# A minibinder against a bacterial NifU family protein

The starting design was an 80-residue minibinder that laid three strands and parts of two helices against a bacterial NifU family protein.

Target sequence: MRLQQNNKGEKMTETLKITAMPTPNPNTIKFLLDIRFLEKGSIDFNIEEKAKGSALPEALFNVDGIEGVMIGINFVSITKADSAGWEKVLEPASDIIKDLCSSDKELFDPALKEKAETTSSEDNDVIRKIKDVLDNEIRPAIAMDGGDCEFISYEDAILTLRMQGACSNCPSSVMTLKMGIENRLREEVPDLKEVVQV

Starting binder sequence: MKKYKNVLKVEPIKSKDMPPEMRELYLKAKKVMKKSPAEYKKLWKKMLEIYKKNGGEGNLAIDPADDAIIIIQMIEKPVN

The predicted pose of the binder on its target:
């Protein structure tokens, strides 16, 4: 919640709201912010080398125990090593996020942001629409619940996904997630017959 | 005059210091967290419900590396 009036301008960064939220993955915590990092998509810094040139994930990787950083539209997810405890990770991570997001520094390599917000021209139009919805809406949401999905193929109006994590070992949960994915995708791909998993 | 900023407060509660009901759920969650994500999520939600019912604020994470649960809360602290 912000106490400052918007009509004064420029004061919004000094009162940045940040909320740390656990996820069903005990090694991942999500920091939700009232800043929009991306118009769509996400940037996955799954190794430290990828974070070079991006001030925010680069600084986060300097915290001992952080093994992954993912940037969503208005959140940062931090993944720690199994052997690291959250007590020594969370406060430094929160401080880094608040300090850099309140600064004038360029947080991410502009090329990575542009790539995340652009679809591949090599895919046909239908596959591009499917991958956009998966990568921008579905994968970030299910990652918060400890799951993931990966595009495998789209053939004969059947989309094949690889489902992992919390939803893969419970048939009723898989069915509900599958139907939710189908319903959302049909808004963009009306001809979609079925989503199946491998 | 002092100013305030929002900071993340992290409070570990070691398994040996947990109330008995909470410790029992924590131990079960630790056993299943890599084997059954669905069961882990159910146990974690029960732990959070108990914490909130007893007046707890913030969020709760499980941290087996430190043999603890972690209470996560955004608070205001004076800037000194």
């Amino acid at each position: 919640m912000r106490l400052q009036q918007n009509n004064k301008g420029e004061k919004m960064t000094e009162t940045l709201k940040i909320t740390a939220m656990p996820t069903p993955n005990p090694n991942t915590i999500k920091f939700l912010l009232d800043i929009r990092f991306l118009e769509k998509g996400s940037i996955d810094f799954n190794i430290e080398e990828k974070a070079k040139g991006s001030a925010l994930p680069e600084a986060l990787f300097n915290v001992d125990g952080i093994e992954g950083v993912m940037i969503g539209i208005n959140f940062v997810s931090i993944t720690k090593a199994d052997s690291a405890g959250w007590e020594k990770v969370l406060e430094p991570a929160s401080d880094i996020i608040k300090d850099l997001c309140s600064s004038d520094k360029e947080l991410f390599d502009p090329a990575l942001k542009e790539k995340a917000e652009t679809t591949s021209s090599e895919d046909n139009d239908v596959i591009r629409k499917i991958k956009d919805v998966l990568d921008n809406e579905i994968r970030p949401a299910i990652a918060m619940d400890g799951g993931d999905c990966e595009f495998i193929s789209y053939e004969d109006a059947i989309l094949t996904l690889r489902m992992q994590g919390a939803c893969s070992n419970c048939p009723s949960s898989v069915m509900t997630l599958k139907m939710g994915i189908e319903n959302r995708l049909r808004e963009e791909v009306p001809d979609l017959k079925e989503v199946v998993q491998v | 005059m002092k100013k305030y900023k929002n900071v993340l407060k992290v409070e570990p509660i070691k398994s040996k210091d947990m109330p008995p009901e909470m410790r029992e759920l924590y131990l079960k969650a630790k056993k299943v967290m890599k084997k059954s994500p669905a069961e882990y999520k159910k146990l974690w939600k029960k732990m959070l419900e108990i914490y909130k019912k007893n007046g707890g604020e913030g969020n709760l994470a499980i941290d087996p590396a430190d043999d603890a649960i972690i209470i996560i809360q955004m608070i205001e602290k004076p800037v000194n």

Binder residues Leu8, Val10 and Ile72 gathered around Leu90 on a target helix, while binder Asp63 met target Lys80, Gly85 and Trp86. The binder's helices rested against a target loop carrying Pro22, Pro24 and Pro26.

All structures and binding outcomes here are computed predictions, with no experiment behind them. Each variant was made from the best design so far and compared with it.

## 1. I71V and I72M

Both swaps lay in the binder's third strand, where Ile71 had no steady target contact and Ile72 touched target Leu90. Once they were made, the predicted interaction was strengthened, and both were carried forward.

Met72 kept target Leu90 and also reached Ala20, Met21 and Ile29, while Val71 stayed out of contact. The longer, flexible methionine probably filled this largely nonpolar patch better, although the pair alone could not assign credit.

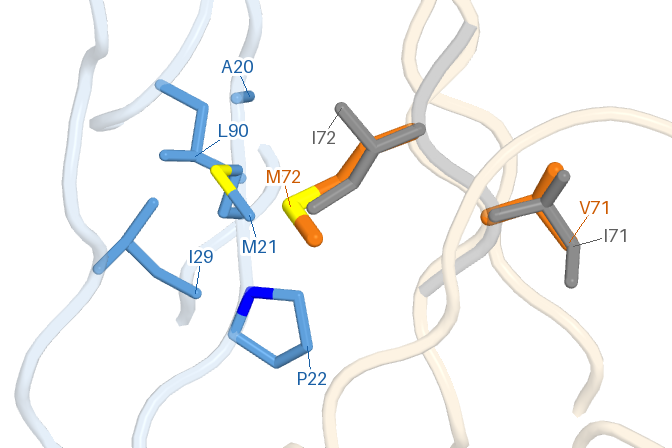
I72M and I71V near target Ala20, Met21, Ile29 and Leu90, with old side chains gray, new ones orange and target residues blue. Dashes in these pictures mark polar contacts in a single prediction; the text goes by what most predictions agree on, which may be fewer bonds.

## 2. Y4R, A38F and A65T

On the binder, first-strand Tyr4 grazed target Thr13 and Glu14, second-helix Ala38 had no steady partner, and loop residue Ala65 brushed target Asp82 through Gly85. The computed binding outcome was a loss, and the swaps were dropped.

Neither Arg4 nor Phe38 held a contact. Thr65 pressed against target Ser83 and Ala84, but binder Lys34 lost its salt bridge to target Asp82. Crowding at the loop was one possible cause among the three changes.

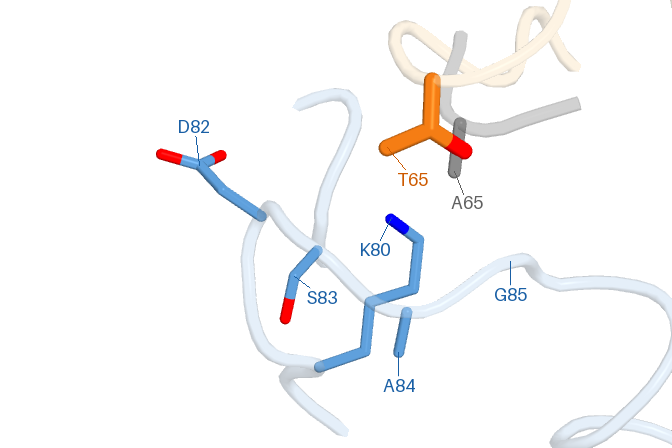
A65T beside target Lys80, Asp82, Ser83, Ala84 and Gly85.

## 3. N6P and M74P

The backbone of binder Asn6, in the first strand, hydrogen-bonded to target Lys98, and Met74, in the third, lay against target Ile18. In silico, the swaps were expected to lower affinity, and they were not kept.

The hydrogen bond disappeared, Pro74 only grazed target Ile18, and binder Leu8 lost target Phe31 and Leu90. Proline lacks an amide hydrogen and restricts the backbone, so either swap may have distorted its strand.

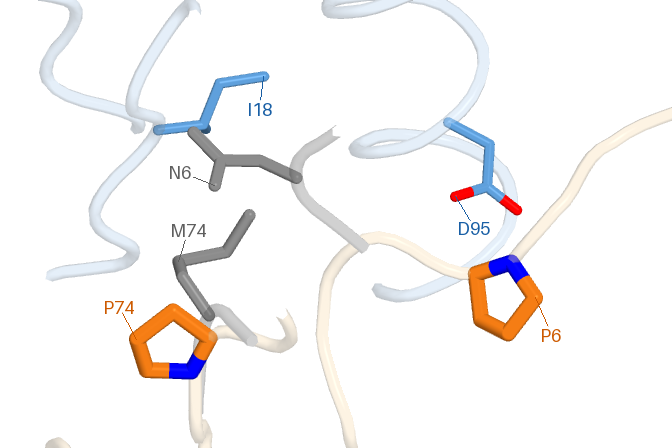
N6P and M74P with target Ile18 and Asp95.

## 4. A65Q

Binder Ala65, lightly touching the target loop from Asp82 to Gly85, was now changed alone. With A65Q in place, predicted binding was weaker than for the best design so far, and alanine stayed.

Gln65 hydrogen-bonded to the backbone of target Asp82, but that residue's salt bridge with binder Lys34 was lost again. Both larger side chains tried here coincided with this loss, suggesting that the position had little spare room.

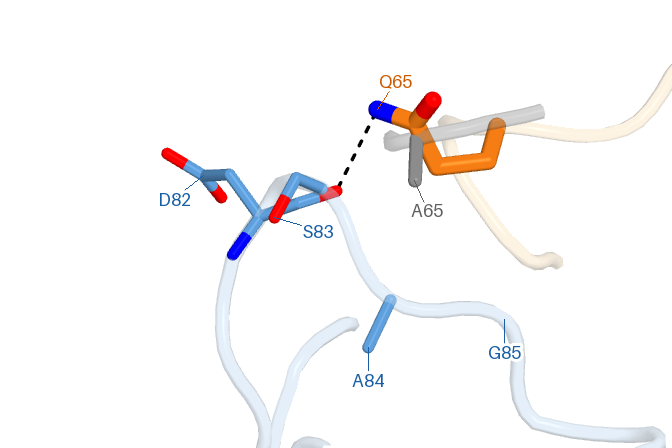
A65Q beside target Asp82, Ser83, Ala84 and Gly85.

## 5. K35E

Lys35, in the binder's first helix, had no lasting contact with the target. In the K35E variant, modelled recognition matched that of the best design so far, which was retained.

Glu35 found no partner either, which probably explained why reversing the charge mattered so little.

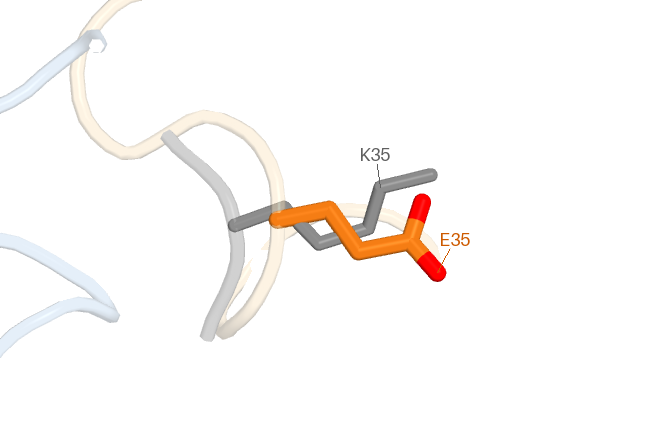
K35E, with no target residue close enough to be drawn.

## 6. A61V

Ala61, in the binder's second strand, just reached target Pro22 and Ile29. The A61V form was predicted to grip the target about as tightly, and was not adopted.

Val61 settled against target Ile29 and Trp86. There was apparently room for a larger nonpolar group, but the added packing brought no clear benefit.

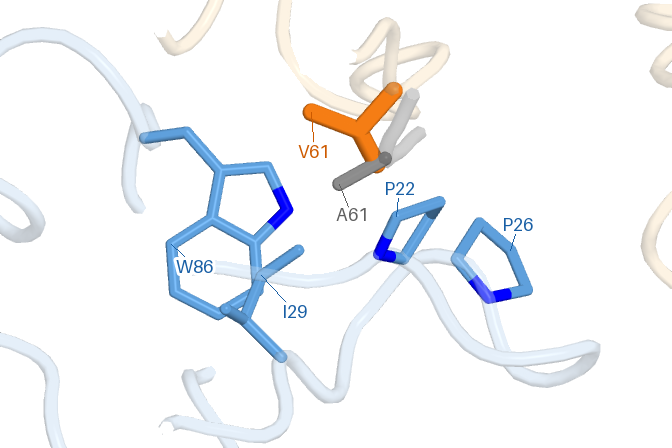
A61V among target Pro22, Pro26, Ile29 and Trp86.

## 7. M72I

This swap restored the binder's original isoleucine where Met72 touched target Ala20, Met21, Ile29 and Leu90. Once it was made, the computed interaction was undermined, so methionine remained.

Ile72 reached only target Leu90, and binder Asn59 lost a hydrogen bond to the backbone of target Ala20. Because binder Val71 was still present, the comparison pointed to methionine's reach as the source of the first variant's gain.

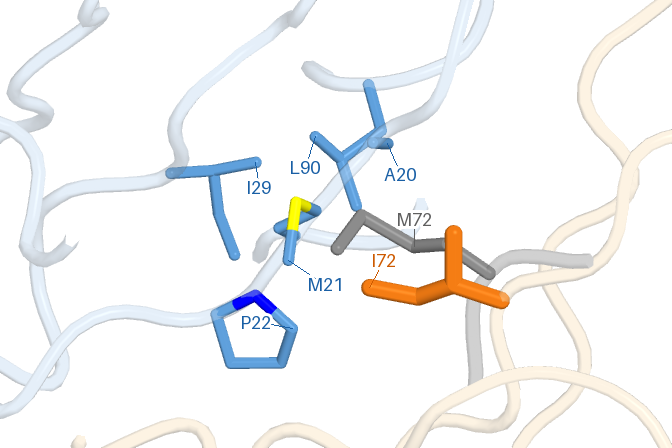
M72I with target Ala20, Met21, Ile29 and Leu90.

## 8. L8R

Leu8, in the binder's first strand, nestled among target Ala20, Phe31, Leu90 and Ser94. The predicted binding outcome for L8R was a large loss, and the swap was discarded.

The variant could not be placed reliably on the target, so its contacts were unknown. A long, charged arginine was probably too costly to bury in this mostly hydrophobic site.

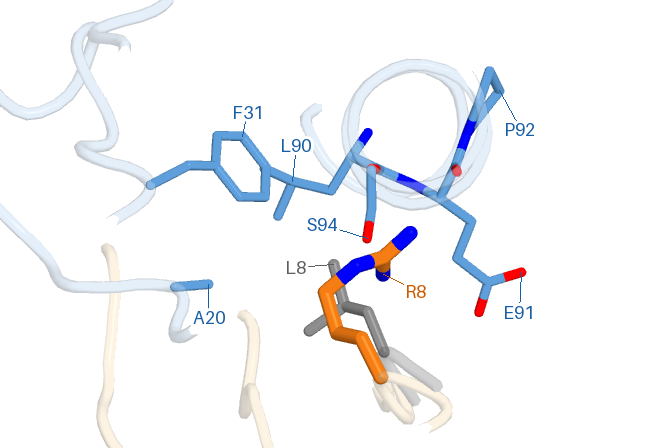
L8R overlaid near target Ala20, Phe31, Leu90 and Ser94.

## 9. L60I and D63K

In the binder's second strand, Leu60 skimmed target Pro22, while Asp63 lay against target Gly85 and Trp86 and hydrogen-bonded to the latter's backbone. With both swaps in place, modelled binding was far weaker, and neither was kept.

No dependable bound arrangement emerged. Lysine cannot accept a hydrogen bond as aspartate does, and might have been repelled by target Lys80, but a contribution from L60I could not be excluded.

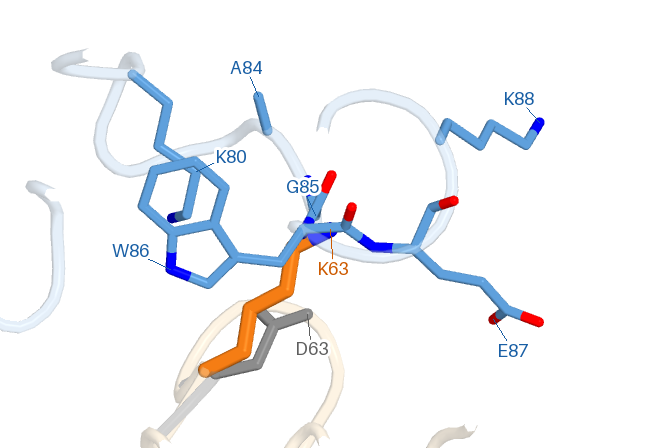
D63K overlaid near target Lys80, Gly85, Trp86 and Glu87.

## 10. A38S

Ala38, in the binder's second helix, made no consistent contact with the target. Predicted recognition by the A38S variant was about equal to that of the best design so far, and alanine was retained.

Ser38 was similarly unengaged, so its added hydroxyl seemed to have little to gain or disturb.

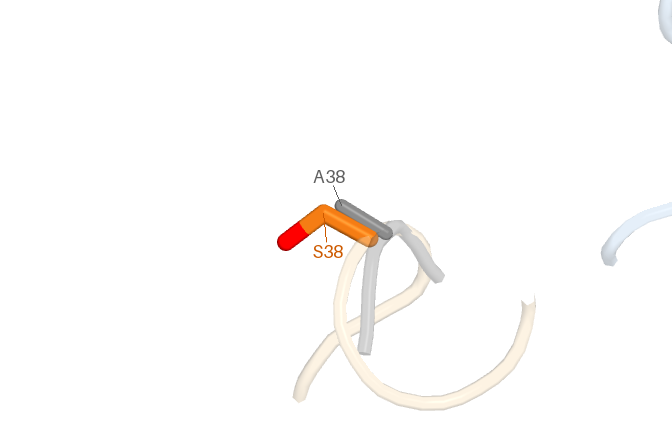
A38S, with no target residue within drawing distance.

## 11. V10L

Binder Val10, in the first strand, touched target Leu90 and Glu91, and its backbone hydrogen-bonded to the glutamate. The V10L form was computed to grip the target less tightly, and was set aside.

Leu10 kept only target Leu90, and binder Leu8 lost target Ala20. The compact, beta-branched valine may have seated the strand better than the longer leucine.

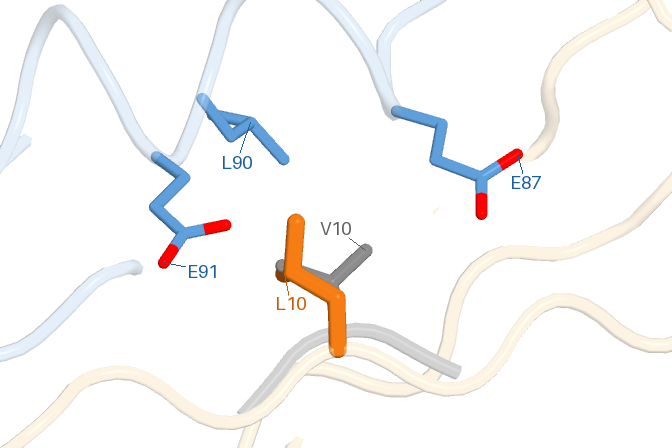
V10L against target Glu87, Leu90 and Glu91.

## 12. S36R

Ser36 sat in the loop between the binder's helices without a steady target partner. Once S36R was made, the predicted interaction was essentially preserved, and the best design so far stood.

Arg36 also formed no lasting contact, presumably leaving its bulk and charge in solvent.

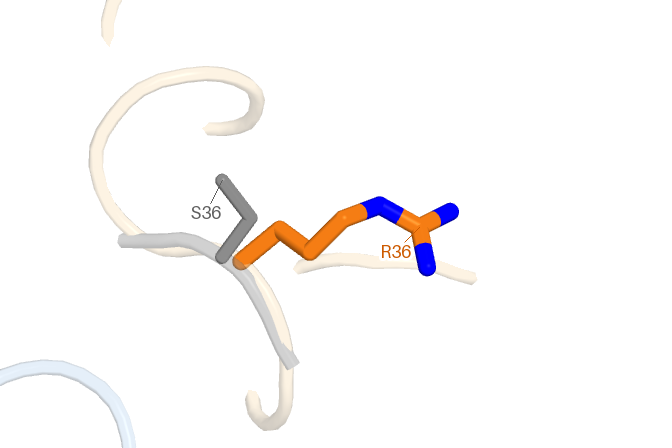
S36R, with no target residue near enough to appear.

## 13. D63A

This single swap removed the carboxylate of binder Asp63, which sat against target Gly85 and Trp86 and bonded to the Trp86 backbone. The computed binding outcome was a large loss, and aspartate stayed.

The complex could no longer be modelled with confidence. Target Trp86 lay at the start of a helix, where free backbone amides favor a negatively charged acceptor. Loss of that pairing would account for both the alanine and the lysine results.

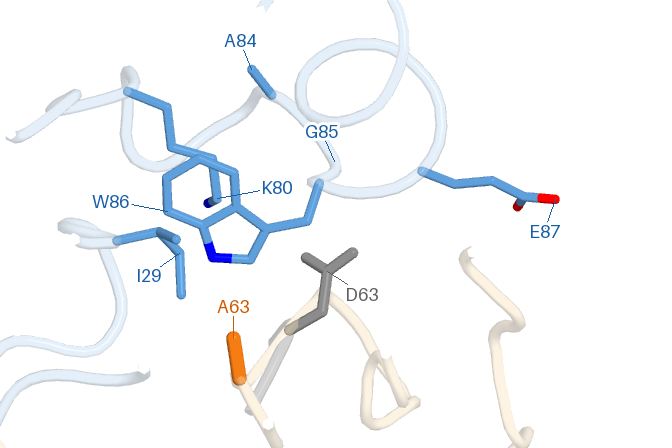
D63A overlaid near target Lys80, Gly85, Trp86 and Glu87.

## 14. M33S

Met33, in the binder's first helix, rested on target Pro26. In silico, M33S was expected to raise affinity, and it joined the best design so far.

Ser33 still touched target Pro26, and binder Ile62 now did too. The smaller side chain may have let the target loop settle closer, although the same Ile62 contact had appeared with V10L and was unlikely to be the whole explanation.

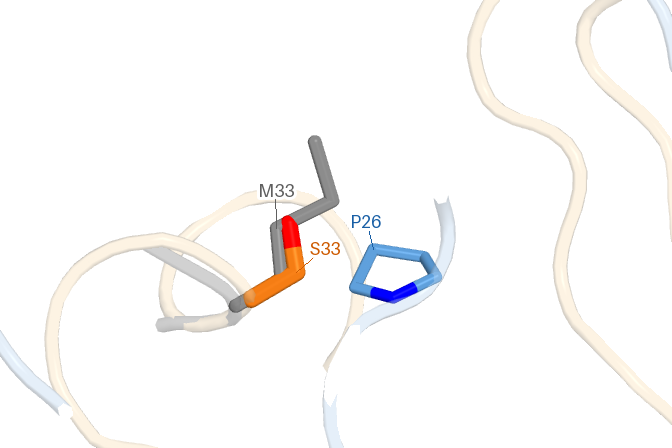
M33S beside target Pro26.

## 15. K2P and N6Q

Near the binder's amino terminus, Lys2 made backbone-to-backbone hydrogen bonds with target Glu10 and Met12, and the Asn6 backbone bonded to target Lys98. With both swaps in place, predicted binding was about the same, and neither was carried forward.

Gln6 kept the bond to target Lys98, while Pro2 had no steady contact, suggesting that the terminal pairing added little. Binder Val10 also lost target Glu91, so that contact alone probably did not explain the V10L result.

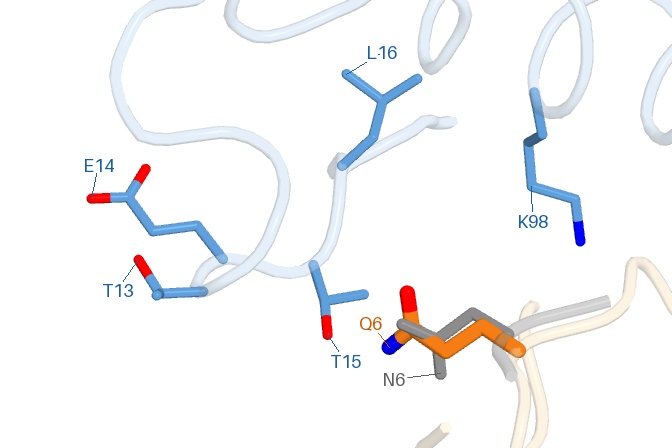
N6Q with target Thr13, Glu14, Leu16 and Lys98.

## 16. M72L and E76L

In the binder's third strand, Met72 touched target Ala20, Ile29 and Leu90, while Glu76 formed a salt bridge with target Lys11 and a hydrogen bond with Thr13. Modelled recognition was poorer in this variant, and it was dropped.

Leu72 retained only target Ala20, and Leu76 had no steady partner. Like isoleucine, leucine apparently lacked methionine's reach, but the lost polar contacts of binder Glu76 could also have been responsible.

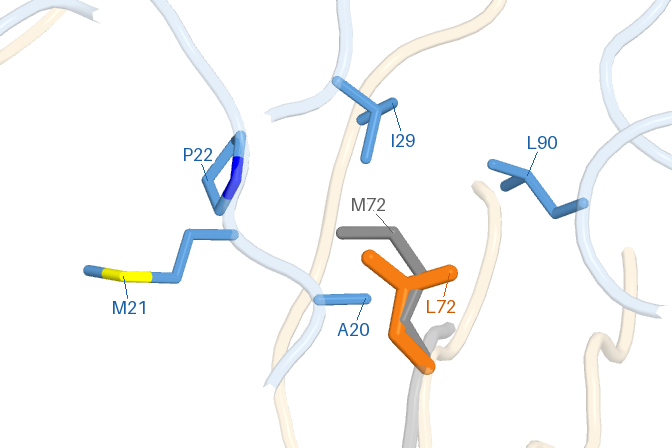
M72L among target Ala20, Met21, Ile29 and Leu90.

## 17. N6Q and K35E

Binder Asn6 and Lys35 both hydrogen-bonded through their backbones at this stage, to target Lys98 and Ser172 respectively. The doubly swapped form was predicted to grip just as tightly, and was not retained.

Gln6 kept its bond and added one to the backbone of target Ile18, while Glu35 only brushed target Ser172. Together with the earlier variants carrying these swaps, this suggested that both were simply tolerated.

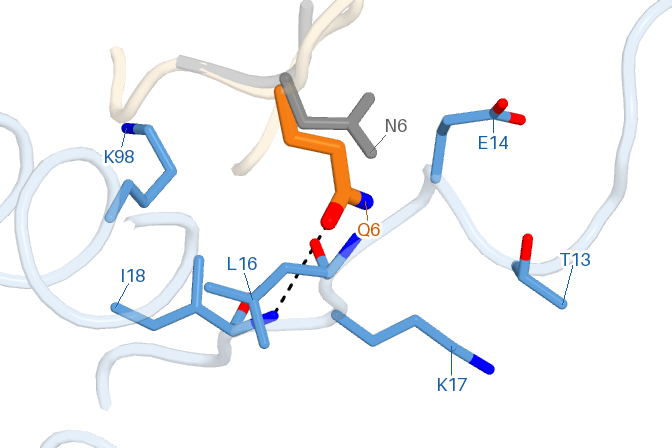
N6Q with target Leu16, Lys17, Ile18 and Lys98.

## 18. P12L, K41M and A61V

On the binder, first-strand Pro12 touched target Glu87, second-helix Lys41 formed a salt bridge with target Asp145, and Ala61 grazed target Pro22 and Ile29. Once the three swaps were made, the predicted interaction was strengthened, and all were kept.

Leu12 stayed on target Glu87, Met41 lay against target Pro24, and Val61 met target Pro26, Ile29 and Trp86. Broader nonpolar packing probably outweighed the lost salt bridge. No single swap could be credited, and A61V alone had made no clear difference in an earlier background.

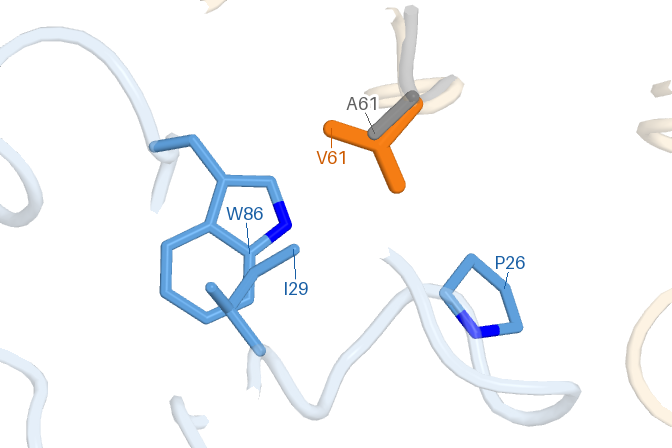
A61V against target Pro26, Ile29 and Trp86.

## The final design

The best design overall carried P12L, M33S, K41M, A61V, I71V and M72 from the I72M swap. Its predicted binding was far better than that of the start, and its interface was modelled with confidence.

Final binder sequence: MKKYKNVLKVELIKSKDMPPEMRELYLKAKKVSKKSPAEYMKLWKKMLEIYKKNGGEGNLVIDPADDAIIVMQMIEKPVN

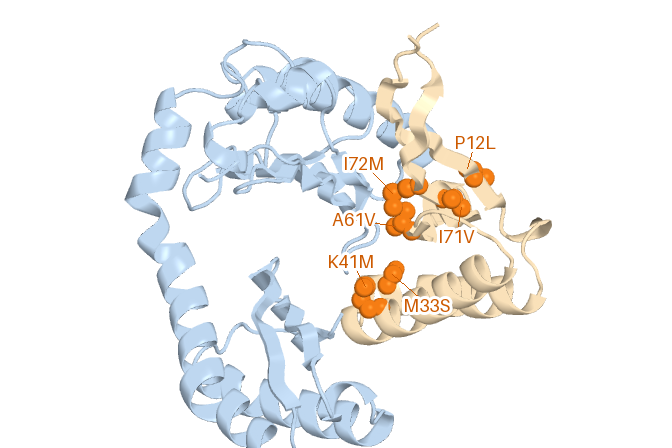
The whole final complex, with the target pale blue, the binder pale orange and side chains that differ from the start as orange spheres.

## What this target wants from a binder

The predictions favored a hydrophobic center with a polar anchor beside it. Binder Leu8, Val10 and Met72 covered the patch around target Leu90. Position 8 suited a nonpolar side chain, position 10 preferred compact valine to leucine, and position 72 favored a long, unbranched chain spanning target Ala20, Ile29 and Leu90. The anchor was binder Asp63, which in the final model bonded to the backbone of target Trp86 and paired with target Lys80.

Around these, the predictions favored small binder residues against the target's loops, with serine at 33 and alanine at 65, and the nonpolar Leu12, Met41 and Val61 as a group. Binder positions 35, 36 and 38 tolerated the single swaps tried.

The changes most strongly disfavored were arginine at binder position 8 and removal of the carboxylate at 63. The predictions also argued against the paired prolines at 6 and 74, added bulk at 65, and shorter, branched residues at 72.